Reading a nanobody interface on a YbjN domain-containing protein

The binder covers a surface made mostly of β-strands, bordered by loops and a stretch of helix, on a YbjN domain-containing protein from Actinomycetes. The binder is a nanobody, and both chains are numbered sequentially, not by an antibody scheme.

Target: MATWADLKSYARSNYKISDEQQDLIKLVFETGNLRSQAVLLCHVTLADADEDWVQIESPFGELNSVNLVQALREVGNTLCGGVSVVGDMVTFRHAVPLLNLNINEFERPLALVTSTADRLEHLLTGADRY

Starting nanobody: QVQLQESGGGLVQTGGSLRLSCKASGRSISDYGMAWSRQAPGKQREFVASINSDGLIRYYSGSVKGRFTVSRDNAKETVYLQMNDLKPEDSAVYYCAALRGGGASPILEYYGYWGRGTQVTVSS

Folding the sequences together gives this model.
């Protein structure tokens, strides 16, 4: 896949979508025991460089309720992705360029972000609210 | 509290240009990411552009990429949206928003402070 339109088409065919906007897709994954995890796919263009990227992002807690040091230690052993604070939200995210993107270069980080955010939410908040 | 006021909207013909300004008051925006969104009557609010606190990271909606440019002047507490090659589908109320922590995000739900909007109307 090479464009955002290609990625949107792939996502419609392969994942459960709860919301779709021109440059944003919200996916929902069932993670067992009636829990679910939301993952946001954001189409972004970096700094007028005409580089198209997809940001894969899943919030897992609120800033005031998450042990950030514990979160950072937990993700220190993950292969990719990082913890970010965005406003009052704590998220796990990873971004990849769209140019010449192979399916596995999207699906593997997506699976990692999904499972890591779910694990962090369960471990650090004890609730499935994100 | 950050207060935001947009200006620079108006009526313009297809192919024309406008520059929107968003003036911040109450607190400095030097530690805030900033975004532009827009909403046409009967439509969902949509992301237009965002810019991080130091201006080095800028994101654009695919519908405006190559035509719109977001910028900021932190000394003047102002964010700008330069809109070129305007089309009728760009007609909307444009809103400025601020995100605590300095990051840029296309996810409008993260933005905690919003302006009142300025109307842009593009005629055929």
């Amino acid at each position: 896949m090479a464009t955002w339109a290609d990625l949107k088409s792939y996502a419609r065919s392969n994942y459960k979508i709860s919301d779709e906007q021109q440059d944003l897709i919200k996916l929902v994954f069932e993670t067992g025991n009636l829990r679910s995890q939301a993952v946001l796919l954001c189409h972004v263009t970096l700094a007028d460089a005409d580089e198209d990227w997809v940001q894969i992002e899943s919030p897992f807690g609120e800033l005031n309720s998450v042990n950030l040091v514990q979160a950072l230690r937990e993700v220190g052993n993950t292969l990719c992705g990082g913890v970010s604070v965005v406003g009052d939200m704590v998220t796990f995210r990873h971004a990849v360029p769209l140019l010449n993107l192979n399916i596995n270069e999207f699906e593997r980080p997506l699976a990692l972000v999904t499972s890591t955010a779910d694990r962090l939410e369960h471990l650090l908040t004890g609730a499935d609210r994100y | 509290q950050v207060q935001l006021q947009e200006s620079g909207g108006g009526l313009v013909q297809t192919g024309g240009s406008l520059r929107l300004s968003c003036k911040a008051s109450g607190r400095s925006i030097s530690d805030y990411g900033m975004a532009w969104s827009r909403q046409a009557p009967g439509k969902q609010r949509e992301f237009v552009a965002s810019i991080n606190s130091d201006g080095l990271i800028r994101y654009y909606s695919g519908s405006v990429k190559g035509r719109f440019t977001v910028s900021r002047d932190n000394a003047k507490e102002t964010v700008y949206l330069q809109m070129n090659d305007l089309k009728p589908e760009d007609s909307a109320v444009y809103y400025c928003a601020a995100l605590r922590g300095g990051g840029a995000s296309p996810i409008l739900e993260y933005y905690g402070y919003w302006g009142r909007g300025t109307q842009v109307t593009v005629s055929s």

Every structure and outcome here is a computer prediction, not a measurement. Replacements are always in the binder, and each trial builds on, and is compared with, the best design so far.

1. L56V, R58F and Y59E alter CDR2. L56 has no steady contact, Y59 rests on target V44, and R58 packs against target A47, hydrogen-bonds to its backbone and forms a salt bridge with target D48. The variant ranks worse. E59 still reaches V44, but F58 keeps only the packing, so the lost polar bonds may contribute.

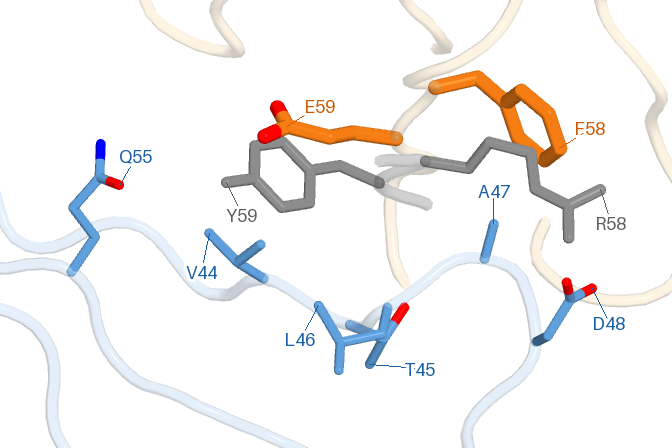
R58F and Y59E near target V44, A47 and D48, with old side chains gray, new ones orange and target residues blue. Only one of the repeated predictions is pictured each time, with dashes for its possible hydrogen bonds; the discussion ignores those that don't recur across predictions.

2. L56G and Y59M in CDR2 accompany Y110V in CDR3. Y110 lies against target E57, V86 and M89 and hydrogen-bonds to E57. This design underperforms in silico. M59 retains target V44, but V110 reaches only V86, and binder R100 loses its backbone bond to target G87. Valine probably lacks the reach, and certainly the hydroxyl, that tyrosine uses here.

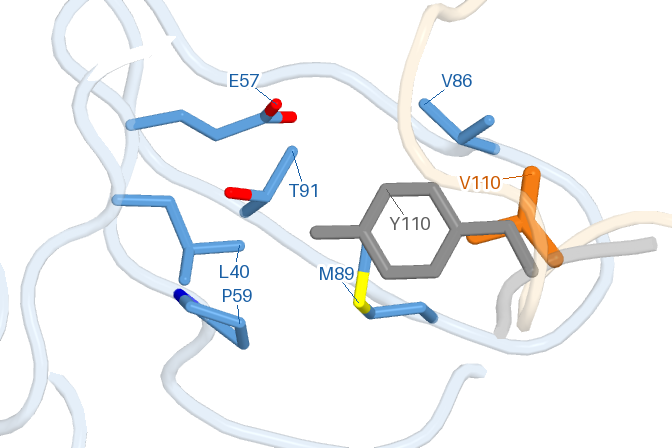
Y110V with target E57, V86 and M89.

3. L99I, P106L and I107F all fall in CDR3. L99 touches target V86 and G87, P106 target C42 and V44, and I107 target L40, C42 and E57. Predicted binding is far worse. The model cannot place the binder confidently, so crowding by the larger residues at 106 and 107 is only a guess.

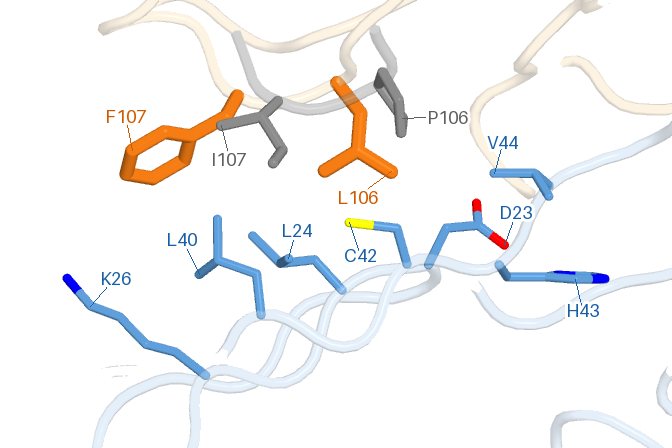
P106L and I107F with target L40, C42 and V44.

4. L56V returns with P106M and I107N, again replacing the CDR3 pair that covers target C42. The ranking stays about level. M106 moves to target D23 and H43, and N107 to target L24 and L40, while binder R58 loses its salt bridge. The loop seems able to trade one set of contacts for another.

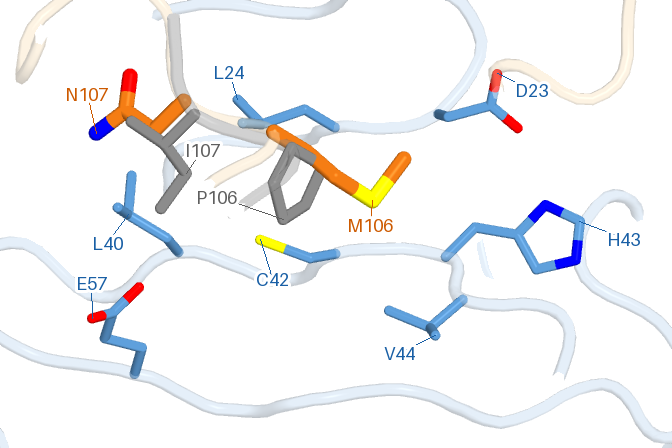
P106M and I107N with target D23, L24, L40 and H43.

5. Y59L and Y110L replace the tyrosines lying on target V44 and on target E57, V86 and M89. The design ranks far worse. No reliable pose emerges. Leucine is hydrophobic but cannot bond to E57, which may matter, although Y59L could share the blame.

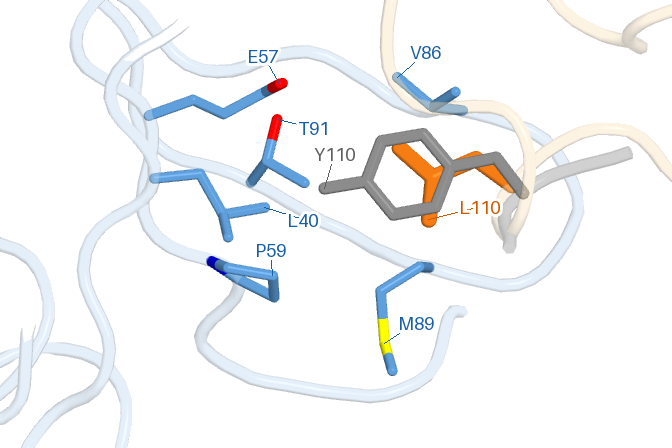
Y110L with target E57, V86 and M89.

6. R58K changes the salt-bridge partner of target D48, and S105R enlarges a CDR3 serine that only grazes target V86. In silico, the pair underperforms badly. Without a dependable pose, the cause stays open. Keeping a positive charge at 58 is not enough, and arginine may be too bulky for 105.

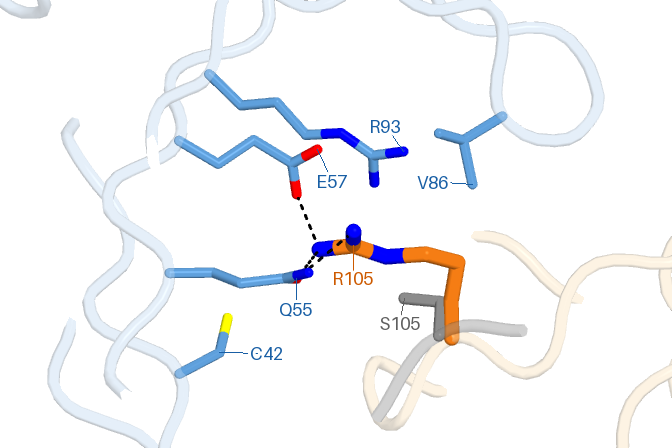
S105R with target Q55, E57, V86 and R93.

7. Y59P, R100Y and Y110R replace the residues on target V44, on the backbone of target G87 and on the patch around target E57. The result ranks far worse. Arginine could in principle pair with E57, but the binder finds no convincing placement. Proline's restricted backbone may also disturb CDR2.

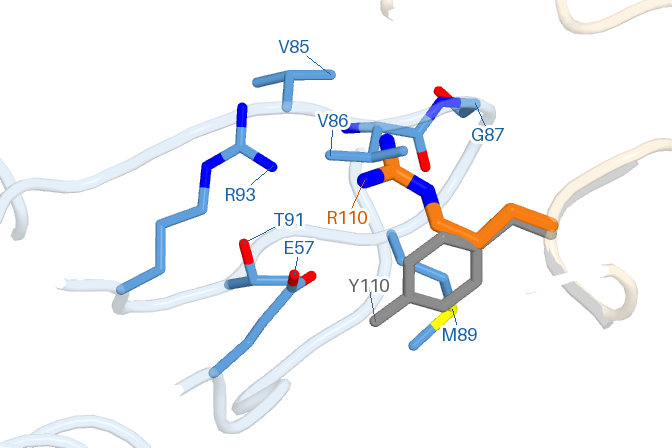
Y110R, laid onto the earlier design's pose, with target E57, V86 and M89.

8. Y59K and R100Q revisit the contacts with target V44 and G87. Predicted binding is essentially unchanged. Q100 keeps the G87 bond, which uses only backbone atoms. K59 stays on V44 and hydrogen-bonds to target Q55, but it also approaches the positive target R93, so attraction and repulsion may cancel.

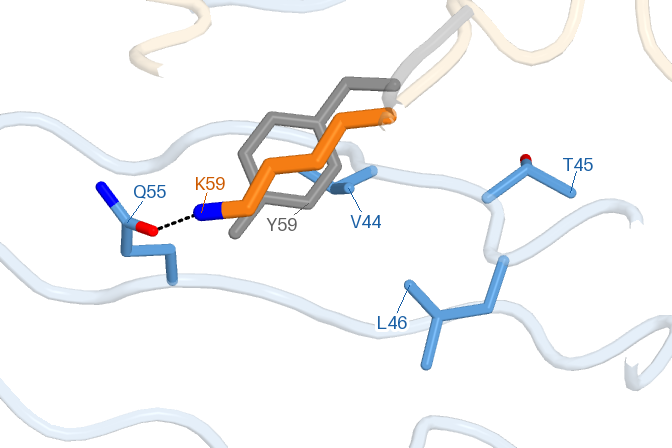
Y59K with target V44 and Q55.

9. R58Q, Y59G and R100H replace the residues on target A47 and D48, V44, and G87, respectively. This variant outperforms the start in silico and becomes the best design so far. The pose shifts: Q58 now bonds to the backbone of target T45, binder L56 takes over the A47 backbone bond, and framework S61 and G62 bond to target Q22. H100 keeps G87, and G59 merely brushes target H43. Removing the tyrosine may let CDR2 settle along the target backbone, but no replacement is tested alone.

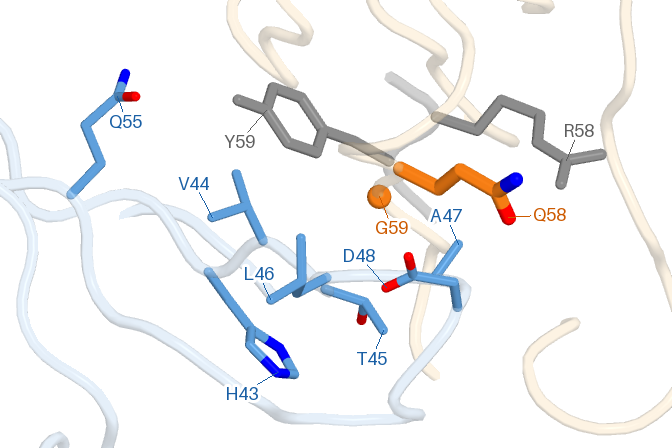
R58Q and Y59G with target H43, V44, T45, A47 and D48.

10. I57T alters a CDR2 residue that now packs against target V44, and G101A adds a methyl group where CDR3 skims target V85. The design is predicted to bind far worse. Its pose is uncertain. Threonine offers valine a less hydrophobic partner, and alanine restricts the loop, so either could be responsible.

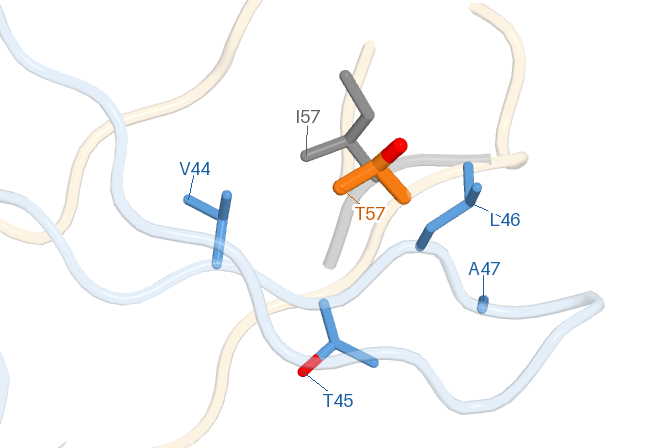
I57T, laid onto the earlier design's pose, with target V44 and T45.

11. G101A comes with A104L, at CDR3 positions in light contact with target V85 and V44, respectively. The ranking drops sharply. L104 makes only glancing contacts with target V44, Q55 and R93, and binder H100 loses its bond to target G87. Added bulk may push the loop out of register.

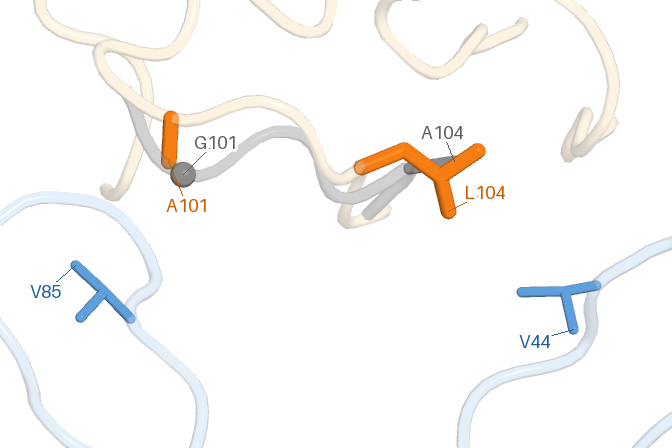
A104L and G101A with target V44 and V85.

12. L99S replaces the leucine on target V86, and I107P the isoleucine now on target L24, L40 and C42. The variant ranks about the same. S99 hydrogen-bonds to the backbone of target G87, P107 retains L24 and C42, and binder S105 bonds to target Q55. New polar contacts may offset the lost packing.

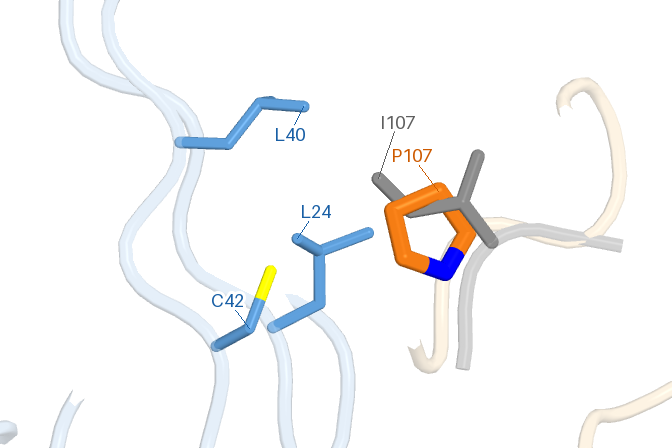
I107P with target L24, L40 and C42.

13. I57T is paired with Q58R, which restores the starting arginine. I57 sits on target V44, while Q58 bonds to the backbone of target T45 and packs against A47. Binding is predicted to be far worse. The pose shifts, T57 loses steady contact and R58 only grazes the target, forming no salt bridge. The bonds from binder L56 to A47 and from S61 and G62 to target Q22 vanish, suggesting that positions 57 and 58 together support that arrangement.

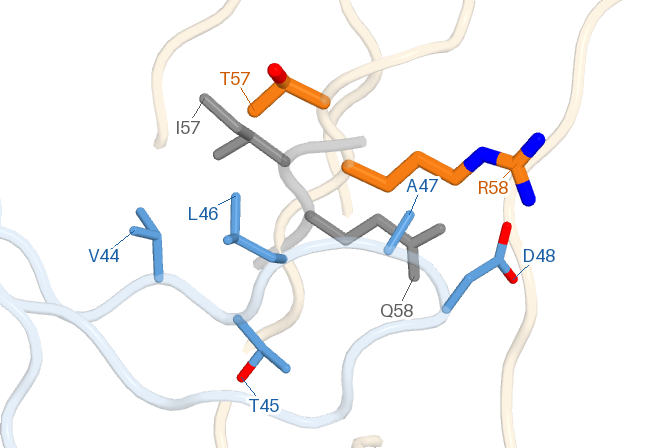
Q58R and I57T with target V44, T45, A47 and D48.

14. L99R puts a charge where leucine meets target V86, and I107V shortens the side chain on target L24, L40 and C42. The design underperforms by a wide margin. No trustworthy pose is available to explain this, though a long, charged side chain seems a poor match for V86.

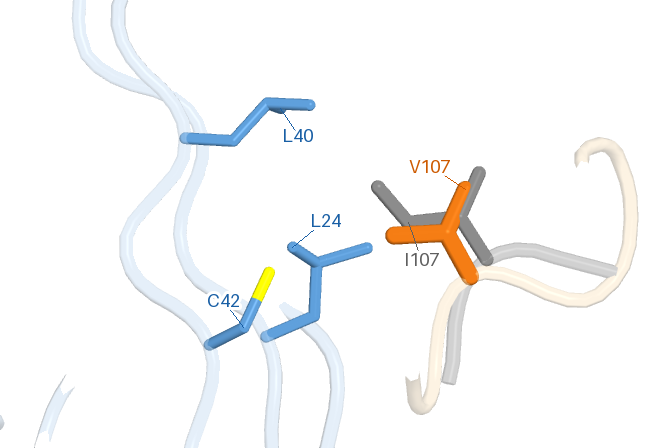
I107V with target L24, L40 and C42.

15. I107V, on the same patch, is now combined with S105A, at a position without steady contact. This one ranks better and is carried forward. V107 keeps target L24 and L40, and A105 lightly touches target C42 and Q55. Binder P106 gains target D23, and Y110 gains target M89, so the loop may seat more snugly. Valine is evidently acceptable at 107, which points to L99R as the likely problem in trial 14.

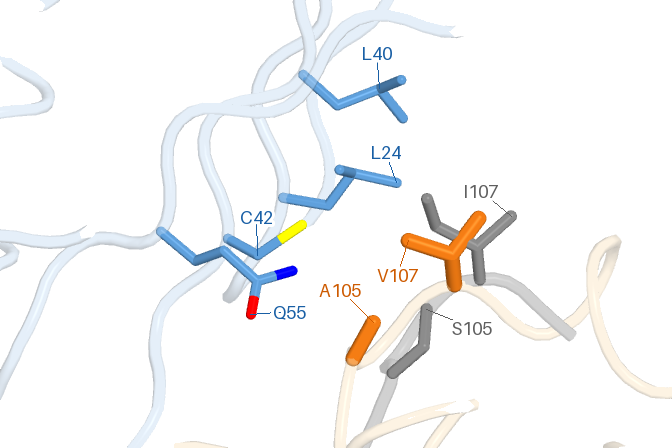
I107V and S105A with target L24, L40, C42 and Q55.

16. L99V shortens the residue on target V86, and G112D adds an acid at a CDR3 position with no steady contact. The variant is predicted to bind better and becomes the best design so far. V99 still packs against V86, D112 grazes target G87, and framework S63 gains a hydrogen bond to target Q22. These small changes do not clearly explain the gain.

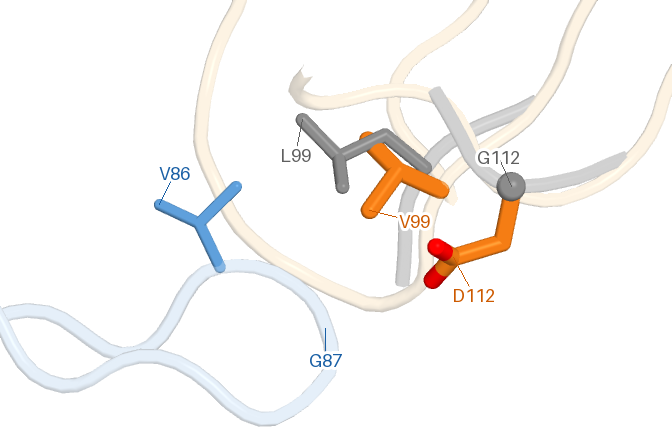
L99V and G112D with target V86 and G87.

17. L56R and I57F return to CDR2, where L56 bonds to the backbone of target A47 and rests against D48, and I57 covers target V44. The design ranks worse. R56 keeps the backbone bond but loses the D48 packing and forms no salt bridge. F57 moves to target L46, and binder S63 releases target Q22. The larger side chains probably fit this edge less well.

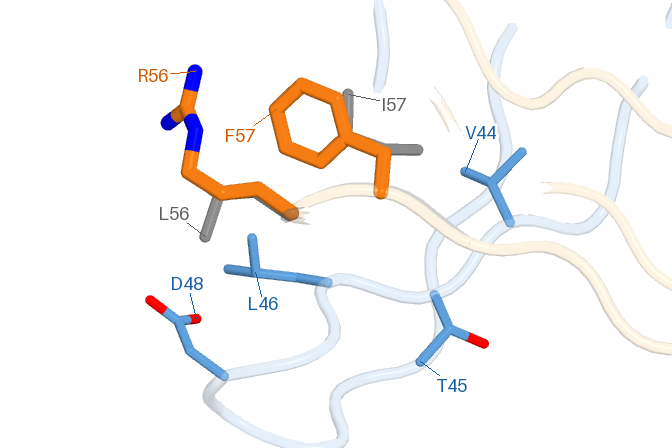
L56R and I57F with target V44, L46 and D48.

The best design overall comes from trial 16 and carries R58Q, Y59G, L99V, R100H, S105A, I107V and G112D. It ranks far better than the start, and its interface is predicted with confidence.

Final nanobody: QVQLQESGGGLVQTGGSLRLSCKASGRSISDYGMAWSRQAPGKQREFVASINSDGLIQGYSGSVKGRFTVSRDNAKETVYLQMNDLKPEDSAVYYCAAVHGGGAAPVLEYYDYWGRGTQVTVSS

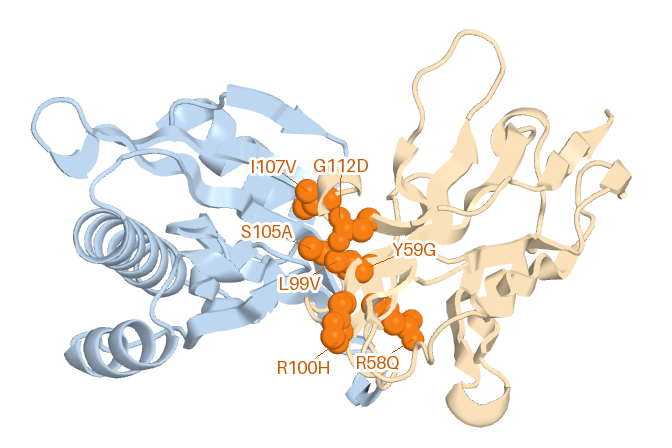
The final complex, with the target pale blue, the binder pale orange and side chains that differ from the start as orange spheres.

The predictions favor a binder that pairs with this target's backbone: L56 with target A47, Q58 with T45, H100 with G87 and G102 with V85. In CDR2 they favor isoleucine at 57 on target V44, beside glutamine and glycine at 58 and 59. The framework contributes too, with residues 61 to 63 bonding to target Q22 and K65 pairing with target D52.

In CDR3, the predictions favor compact side chains: valine at 99 on target V86, alanine at 105, proline at 106 on target D23 and C42, and valine at 107 on target L24. Positions 106 and 107 accept some variation. Tyrosine is favored at 110, where it covers target L40, V86 and M89 and bonds to E57.

The changes to avoid are replacing I57 or Y110, enlarging G101 or A104, and placing arginine at 99 or 105. Each appears only in designs that rank worse, though always alongside other replacements, so individual blame remains an inference.